# Mutations in a minibinder against a HypC/HybG/HupF family chaperone

The target is a bacterial hydrogenase formation chaperone of the HypC/HybG/HupF family.

Target sequence: MCLAVPGKILEIKQADNAPGVGATGMVDFQGSRMEVGLAFTPDARVGDWVLVHAGFALNVLDEAEALETWKYLQMADVVPVDQSLNESI

Starting binder sequence: SPETARRLVRRLMRRLRRNFEKVSDKELRAAFKYYVANFREIAKSMPVSPAFAELASDANLDEIDREIDESDNVAELFVSFVAKLMLAELLNQ

In silico complex, binder last:
Amino acid sequence: MCLAVPGKILEIKQADNAPGVGATGMVDFQGSRMEVGLAFTPDARVGDWVLVHAGFALNVLDEAEALETWKYLQMADVVPVDQSLNESI
Amino acid sequence: SPETARRLVRRLMRRLRRNFEKVSDKELRAAFKYYVANFREIAKSMPVSPAFAELASDANLDEIDREIDESDNVAELFVSFVAKLMLAELLNQ
């Protein structure tokens, strides 16, 4: 499963390896830690919540938004897919 | 519900578009290529729905790689791809 999950940035270090990755952050997901690319969120700082998908932070969230997103992810695991959605996104 | 999933994805994508405004097109294309490469590796080890499997297919990902270089609006290409992946997962199709 590849669902976007909120996590909290514990530390940030400059990635000096691959172009397009930018700085990287160690992100905590309820006790699990993962190194995450921050190229899309250059303003992210230690202590920020971020929405992570496929190894990259997509959005910076405040705490209220992180909680709301968790609630939706917990609820959203239940329903069948409507393929016509591609046009409206 | 499907409507709940669509609403969540739409909200997240609006914020993602806003983040992409902070990144040059050159940097965004490079990052998108990295995202696709990382996703390609992750998808190899996952059980997937038919909709997700189509999005993760080599044929689709190869086309996305071409489009990254050719698109006049790489930000929308990226947003669209992420949105499709998230909906495929949330709606399990």

Nothing here was measured; all structures and effects on binding are a model's predictions.

(1) The first design puts leucine in place of binder Phe20, which rests on target Phe40, and valine in place of binder Phe39, which has no steady target contact. The predicted effect is strongly positive, and this design becomes the baseline. Leu20 still meets target Phe40, Val39 grazes target Ala54, and binder Lys22, Val23 and Asn38 gain packing. The smaller side chains may let helices 1 and 2 settle better, though their contributions cannot be separated.

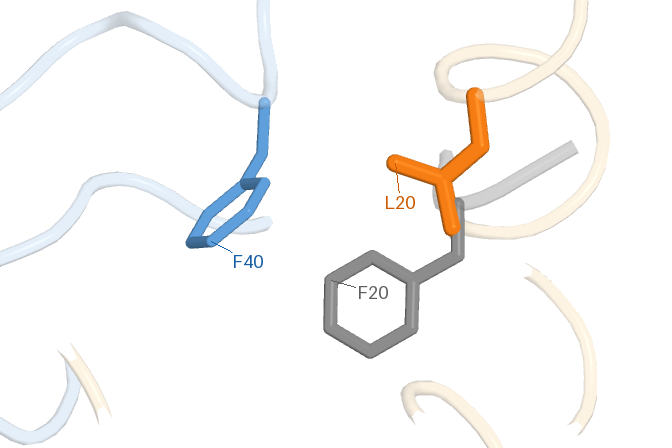
Leucine in place of binder Phe20 beside target Phe40, with the old side chain gray, the new one orange and the target's residues blue. The close-ups each come from a single predicted structure, whose polar contacts are dashed; the text goes by what most predictions agree on, which may be fewer bonds.

(2) Tyrosine replaces binder Asn38, which hydrogen-bonds to the backbone of target Ala54, and tryptophan replaces binder Phe52, which touches target Cys2. The pair is computed to be unfavorable. Tyr38 lies against target Ala54 and Gly55 without the hydrogen bond, and Trp52 meets target Leu3. Added bulk may be a poor exchange for that bond.

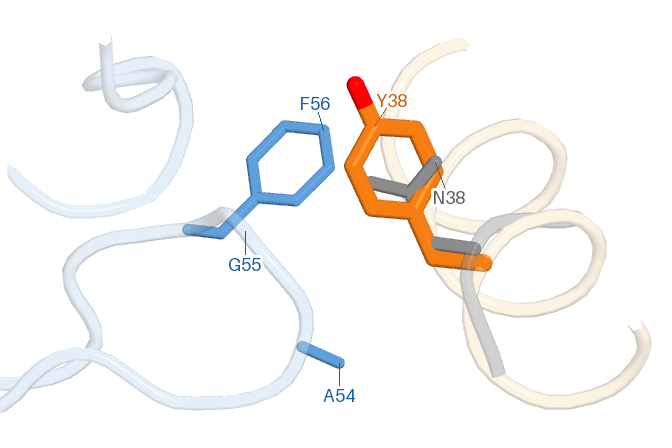
Tyrosine in place of binder Asn38, with target Ala54, Gly55 and Phe56.

(3) Valine replaces both binder Asn19, which hydrogen-bonds to the backbone of target Leu58, and binder Glu89, which bonds to target His53 and touches target Cys2 and Leu3. The calculation strongly disfavors this design. Val19 only brushes the target, while Val89 contacts target Leu3 and Val78. Valine's side chain cannot make either hydrogen bond, which probably contributes to the loss.

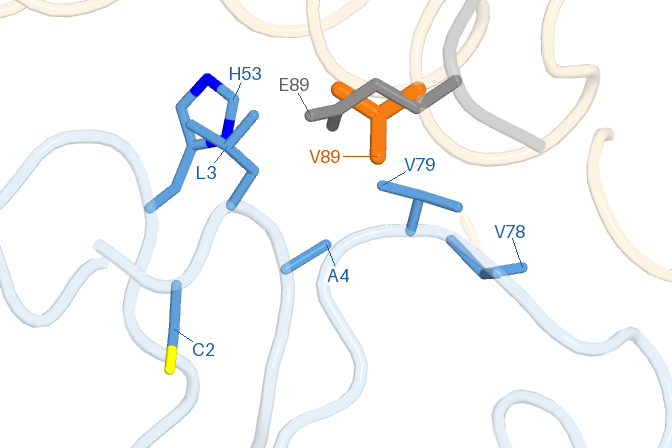
Valine in place of binder Glu89, with target Cys2, Leu3, His53 and Val78.

(4) The same hydrogen-bonding binder residues change again, with threonine in place of Asn19 and lysine in place of Glu89. These mutations are predicted to impair binding. Thr19 touches target Thr41 and Lys89 touches target Leu3, but both bonds are gone. Polarity alone seems insufficient: threonine has a shorter reach than asparagine, and lysine reverses the charge.

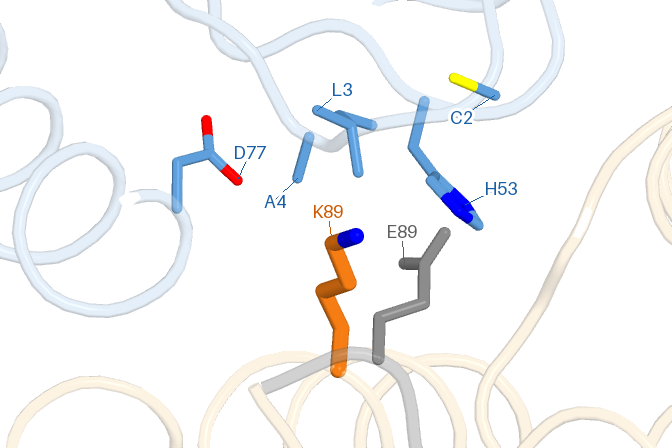
Lysine in place of binder Glu89, with target Cys2, Leu3, His53 and Asp77.

(5) Phenylalanine replaces Val23, a binder loop residue against target Pro42, and tyrosine replaces binder Leu28, which contacts target Phe40. The predicted effect is negative. Both rings keep those partners, but binder Leu20, Lys22 and Asn38 lose packing, suggesting that the larger residues displace their neighbors.

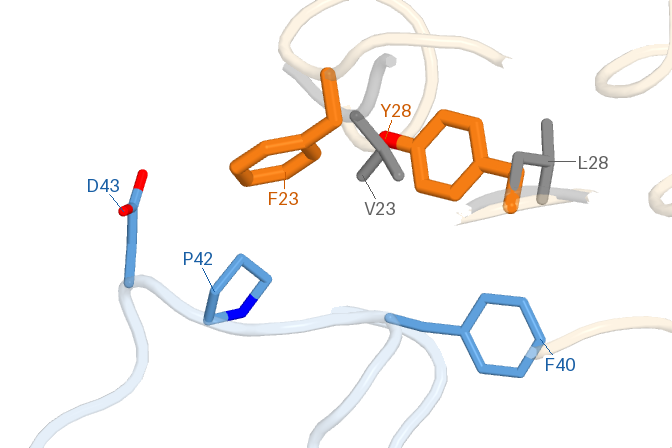
Phenylalanine and tyrosine in place of binder Val23 and Leu28 near target Phe40, Pro42 and Asp43, with the old binder laid onto the new pose.

(6) In binder helix 1, phenylalanine replaces Leu8, which touches target Tyr72. Threonine replaces binder Leu12, which touches target Leu51 and makes a backbone hydrogen bond to target Asn59. The pair is predicted to improve binding and joins the mutations of design 1 in a new baseline. Phe8 spans target Leu51, Thr69 and Tyr72, while Thr12 keeps only the backbone bond. The longer reach at position 8 may explain the gain, but neither mutation is tested alone.

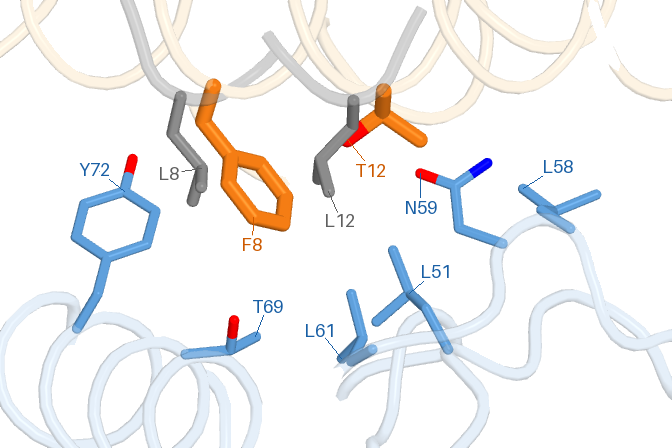
Phenylalanine and threonine in place of binder Leu8 and Leu12, with target Leu51, Asn59, Thr69 and Tyr72.

(7) This design has threonine in place of binder Arg11, which lacks a steady target contact, and isoleucine in place of binder Leu16, which lies on target Leu58. It is disfavored by the calculation. Ile16 keeps that partner and Thr11 finds none, so the contacts explain little. Both new residues are β-branched, which may destabilize helix 1.

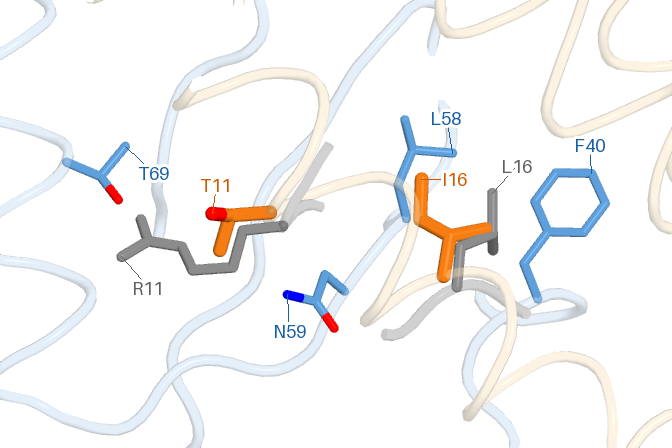
Isoleucine and threonine in place of binder Leu16 and Arg11, with target Phe40, Leu58, Asn59 and Thr69.

(8) Arginine replaces binder Phe8, which covers target Leu51, Thr69 and Tyr72, and leucine replaces binder Phe52, now against target Leu3. Predicted binding is about the same, and the baseline stays. Arg8 forms a salt bridge with target Glu68, hydrogen-bonds to target Thr69 and still touches target Tyr72, while Leu52 meets target Met1. Polar contacts may compensate for the lost aromatic packing.

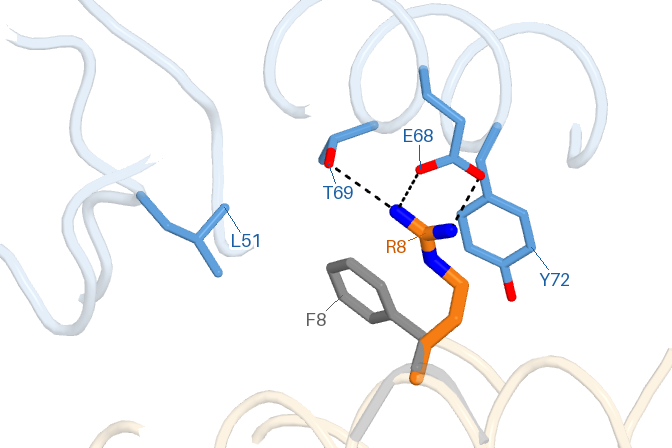
Arginine in place of binder Phe8, with target Leu51, Glu68, Thr69 and Tyr72.

(9) Arginine replaces binder Leu16, next to target Leu58, and aspartate replaces binder Glu89, which in this baseline hydrogen-bonds to target His53 and the backbone of target Leu3. The result is computed to be highly unfavorable. Arg16 adds hydrogen bonds to the target strand, while Asp89 keeps the bond to target Leu3 but loses the one to target His53. The shorter acid, a charge beside a hydrophobic residue, or both could be responsible.

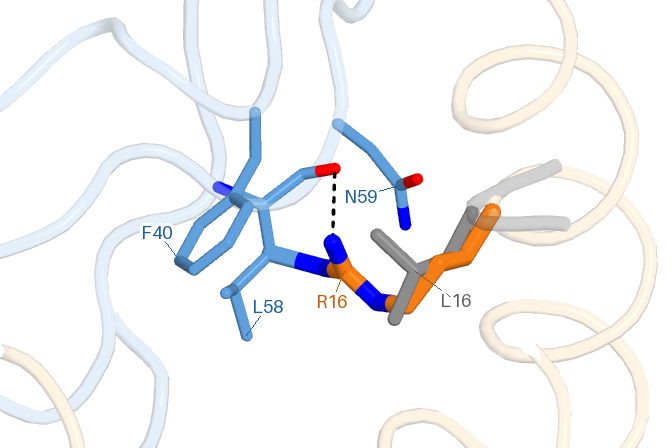
Arginine in place of binder Leu16, with target Phe40, Leu58 and Asn59.

(10) Glutamine replaces both binder Leu16, on target Leu58, and binder Glu27, which grazes target Gly20. The calculation shows little difference, and neither mutation is kept. Gln16 gives up its packing but bonds through its backbone to target Asn59, and Gln27 meets target Ala39. Binder Asn19 loses its hydrogen bond, while binder Pro47 gains one with target Met1. Gains and losses may cancel.

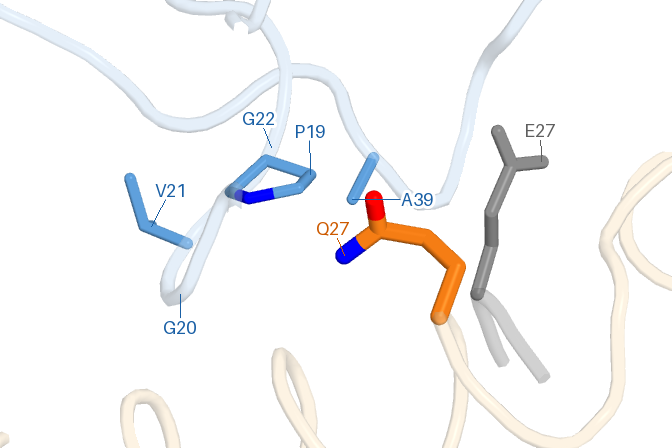
Glutamine in place of binder Glu27, with target Gly20, Val21 and Ala39.

(11) Glycine replaces binder Tyr34, which lies across target Gly20, Val21 and Phe56, and leucine replaces binder Phe78, which touches target Phe40. The predicted effect is neutral, leaving the baseline unchanged. Gly34 scarcely reaches target Phe56, and Leu78 retains its partner. Despite its broad contact, the tyrosine ring appears dispensable.

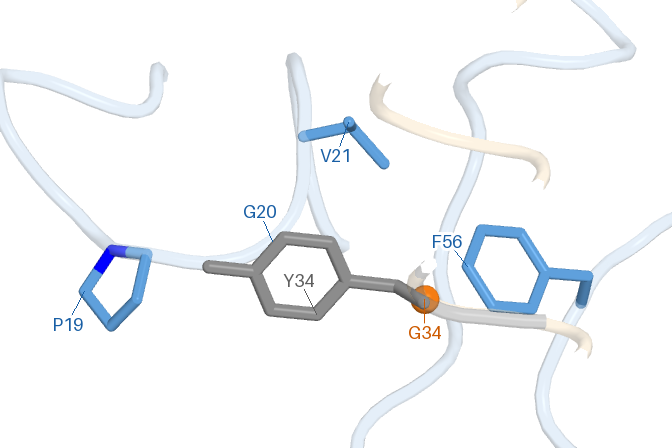
Glycine in place of binder Tyr34, with target Pro19, Gly20, Val21 and Phe56.

(12) Arginine goes in place of binder Glu21, which has no lasting target contact, and alanine in place of binder Tyr34, on target Gly20, Val21 and Phe56. The design is computed to be about level with the baseline, which stands. Arg21 likewise finds no partner, and Ala34 touches only target Phe56. Covering the target's Gly20–Val21 loop seems to add little.

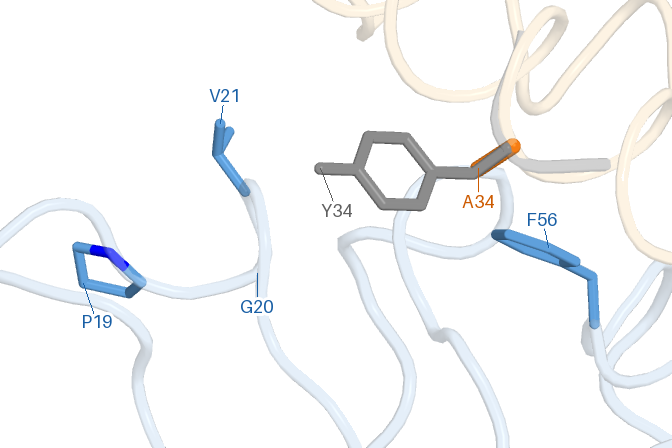
Alanine in place of binder Tyr34, with target Pro19, Gly20, Val21 and Phe56.

(13) Tyrosine replaces binder Arg15, which touches target Asn59 and forms a salt bridge with target Glu65. Leucine replaces binder Ala31, which sits on target Phe40 and shares a backbone hydrogen bond with target Gly20. Together they are predicted to impair binding severely. The salt bridge and hydrogen bond disappear, and Leu31 contacts target Gly20, Val21, Ala39 and Phe40. Either the lost charge pair or crowding at position 31 could account for the drop.

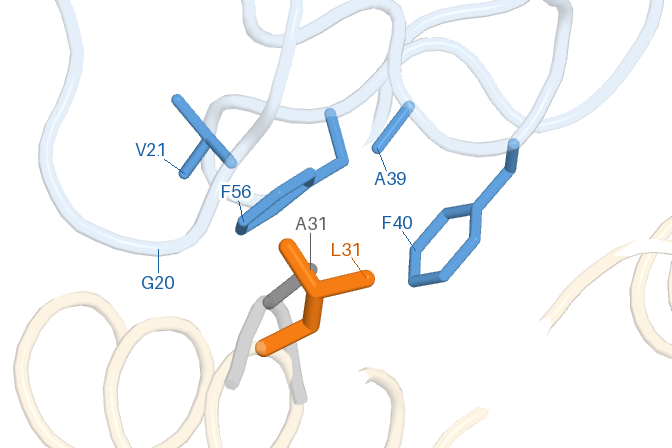
Leucine in place of binder Ala31, with target Gly20, Val21, Ala39, Phe40 and Phe56.

(14) Two binder residues touching target Phe40 change, with glycine in place of Ala31 and leucine in place of Phe78. The calculation has no clear preference, so the baseline remains. Gly31 makes only glancing contacts, without the bond to target Gly20, and Leu78 stays on target Phe40. Loss of that bond alone is therefore unlikely to explain design 13.

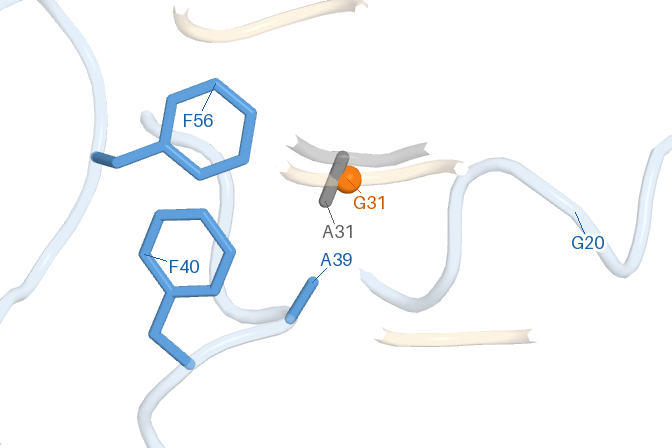
Glycine in place of binder Ala31, with target Gly20, Ala39, Phe40 and Phe56.

(15) Arginine replaces binder Thr4, which touches target Tyr72, and glutamine replaces binder Glu67, a helix 4 residue without a steady target contact. Predicted binding hardly moves, and the mutations are not carried forward. Arg4 keeps the same partner and Gln67 gains none, suggesting that both positions are tolerant.

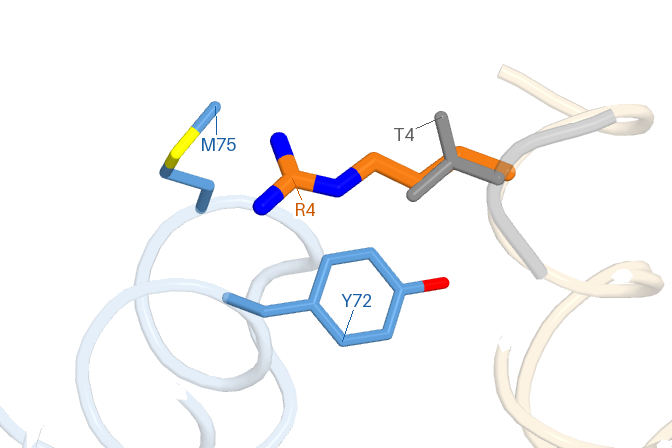
Arginine in place of binder Thr4, with target Tyr72 and Met75.

(16) Alanine in place of binder Tyr34, which covers target Gly20, Val21 and Phe56, is combined with leucine in place of binder Phe78, on target Phe40. The computed effect is negligible, and the baseline holds. Ala34 and Leu78 still reach target Phe56 and Phe40, respectively, so smaller nonpolar residues apparently suffice.

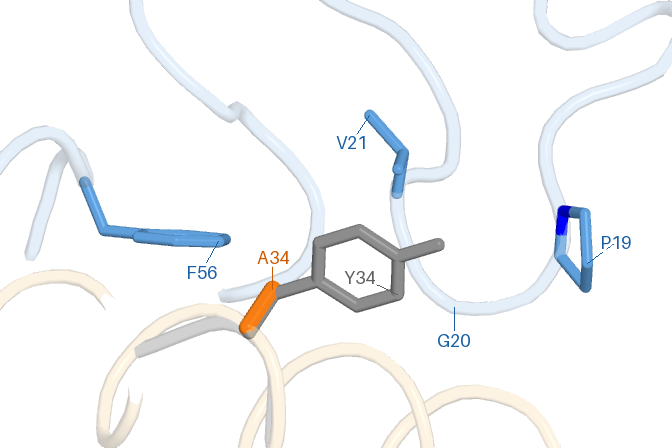
Alanine in place of binder Tyr34, shown near target Gly20, Val21 and Phe56.

(17) Alanine again replaces binder Tyr34 on that patch, now with leucine in place of binder Met86, which leans on target His53. The pair is neither favored nor disfavored by the calculation and is not kept. Ala34 touches target Phe56 and Leu86 preserves the histidine contact, as might be expected of a similarly sized hydrophobic residue.

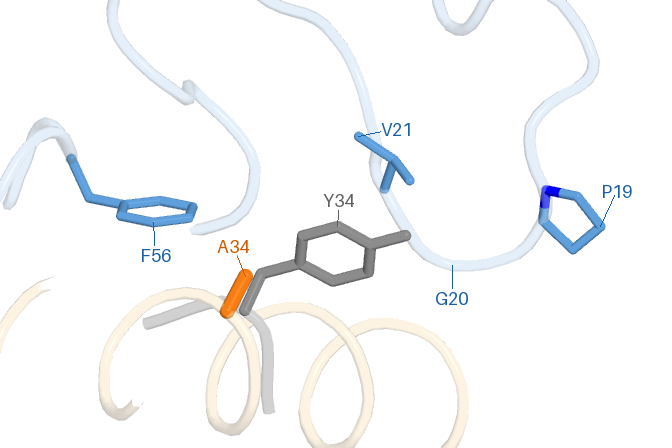
Target Pro19, Gly20, Val21 and Phe56, with alanine in place of binder Tyr34.

(18) In binder helix 2, tyrosine replaces both Ala30, which touches target Gly20, and Phe32, which only brushes target Phe40. No appreciable change is predicted, and the baseline is retained. Tyr30 extends to target Val21, while Tyr32 remains marginal. Extra contact with the target's Gly20–Val21 loop again seems to matter little.

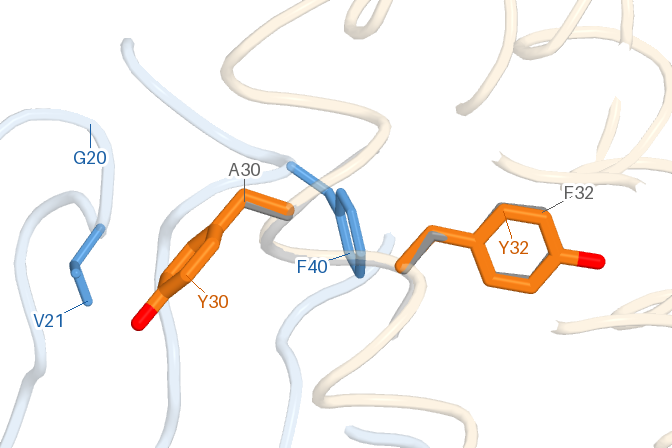
Tyrosine in place of binder Ala30 and Phe32, with target Gly20, Val21 and Phe40.

Design 6 is the best overall. It carries phenylalanine in place of Leu8, threonine in place of Leu12, leucine in place of Phe20 and valine in place of Phe39. The calculation strongly favors it over the starting binder and models its interface with confidence.

Final binder sequence: SPETARRFVRRTMRRLRRNLEKVSDKELRAAFKYYVANVREIAKSMPVSPAFAELASDANLDEIDREIDESDNVAELFVSFVAKLMLAELLNQ

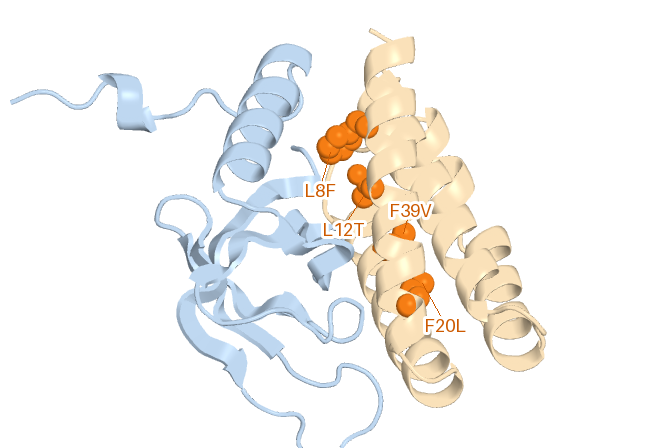
The whole final complex, with the target pale blue, the binder pale orange and side chains that differ from the start as orange spheres.

The predictions favor a binder that combines moderately sized hydrophobic residues with well-placed polar ones, although paired mutations make each positional preference an inference. Around target Phe40 and Pro42, they favor aliphatic binder residues: Leu20 (introduced with Val39), Val23 and Leu28, plus alanine or glycine at position 31. Binder position 8 suits a side chain long enough to reach target Thr69 and Tyr72, either phenylalanine or arginine, alongside Thr12. Against the target strand, binder position 16 accepts leucine or glutamine.

The polar contacts to preserve link binder Glu89 to target His53, binder Arg15 to target Glu65, and binder Asn19 and Asn38 to the target backbone at Leu58 and Ala54. Every design that replaces one of these binder residues is predicted to bind less well. Binder positions 4, 30, 32, 34, 78 and 86 tolerate the mutations tried. The predictions argue against added bulk at binder positions 23, 28, 31 and 38, against β-branched residues at 11 and 16 together, and against shortening, neutralizing or reversing the charge of the acid at 89.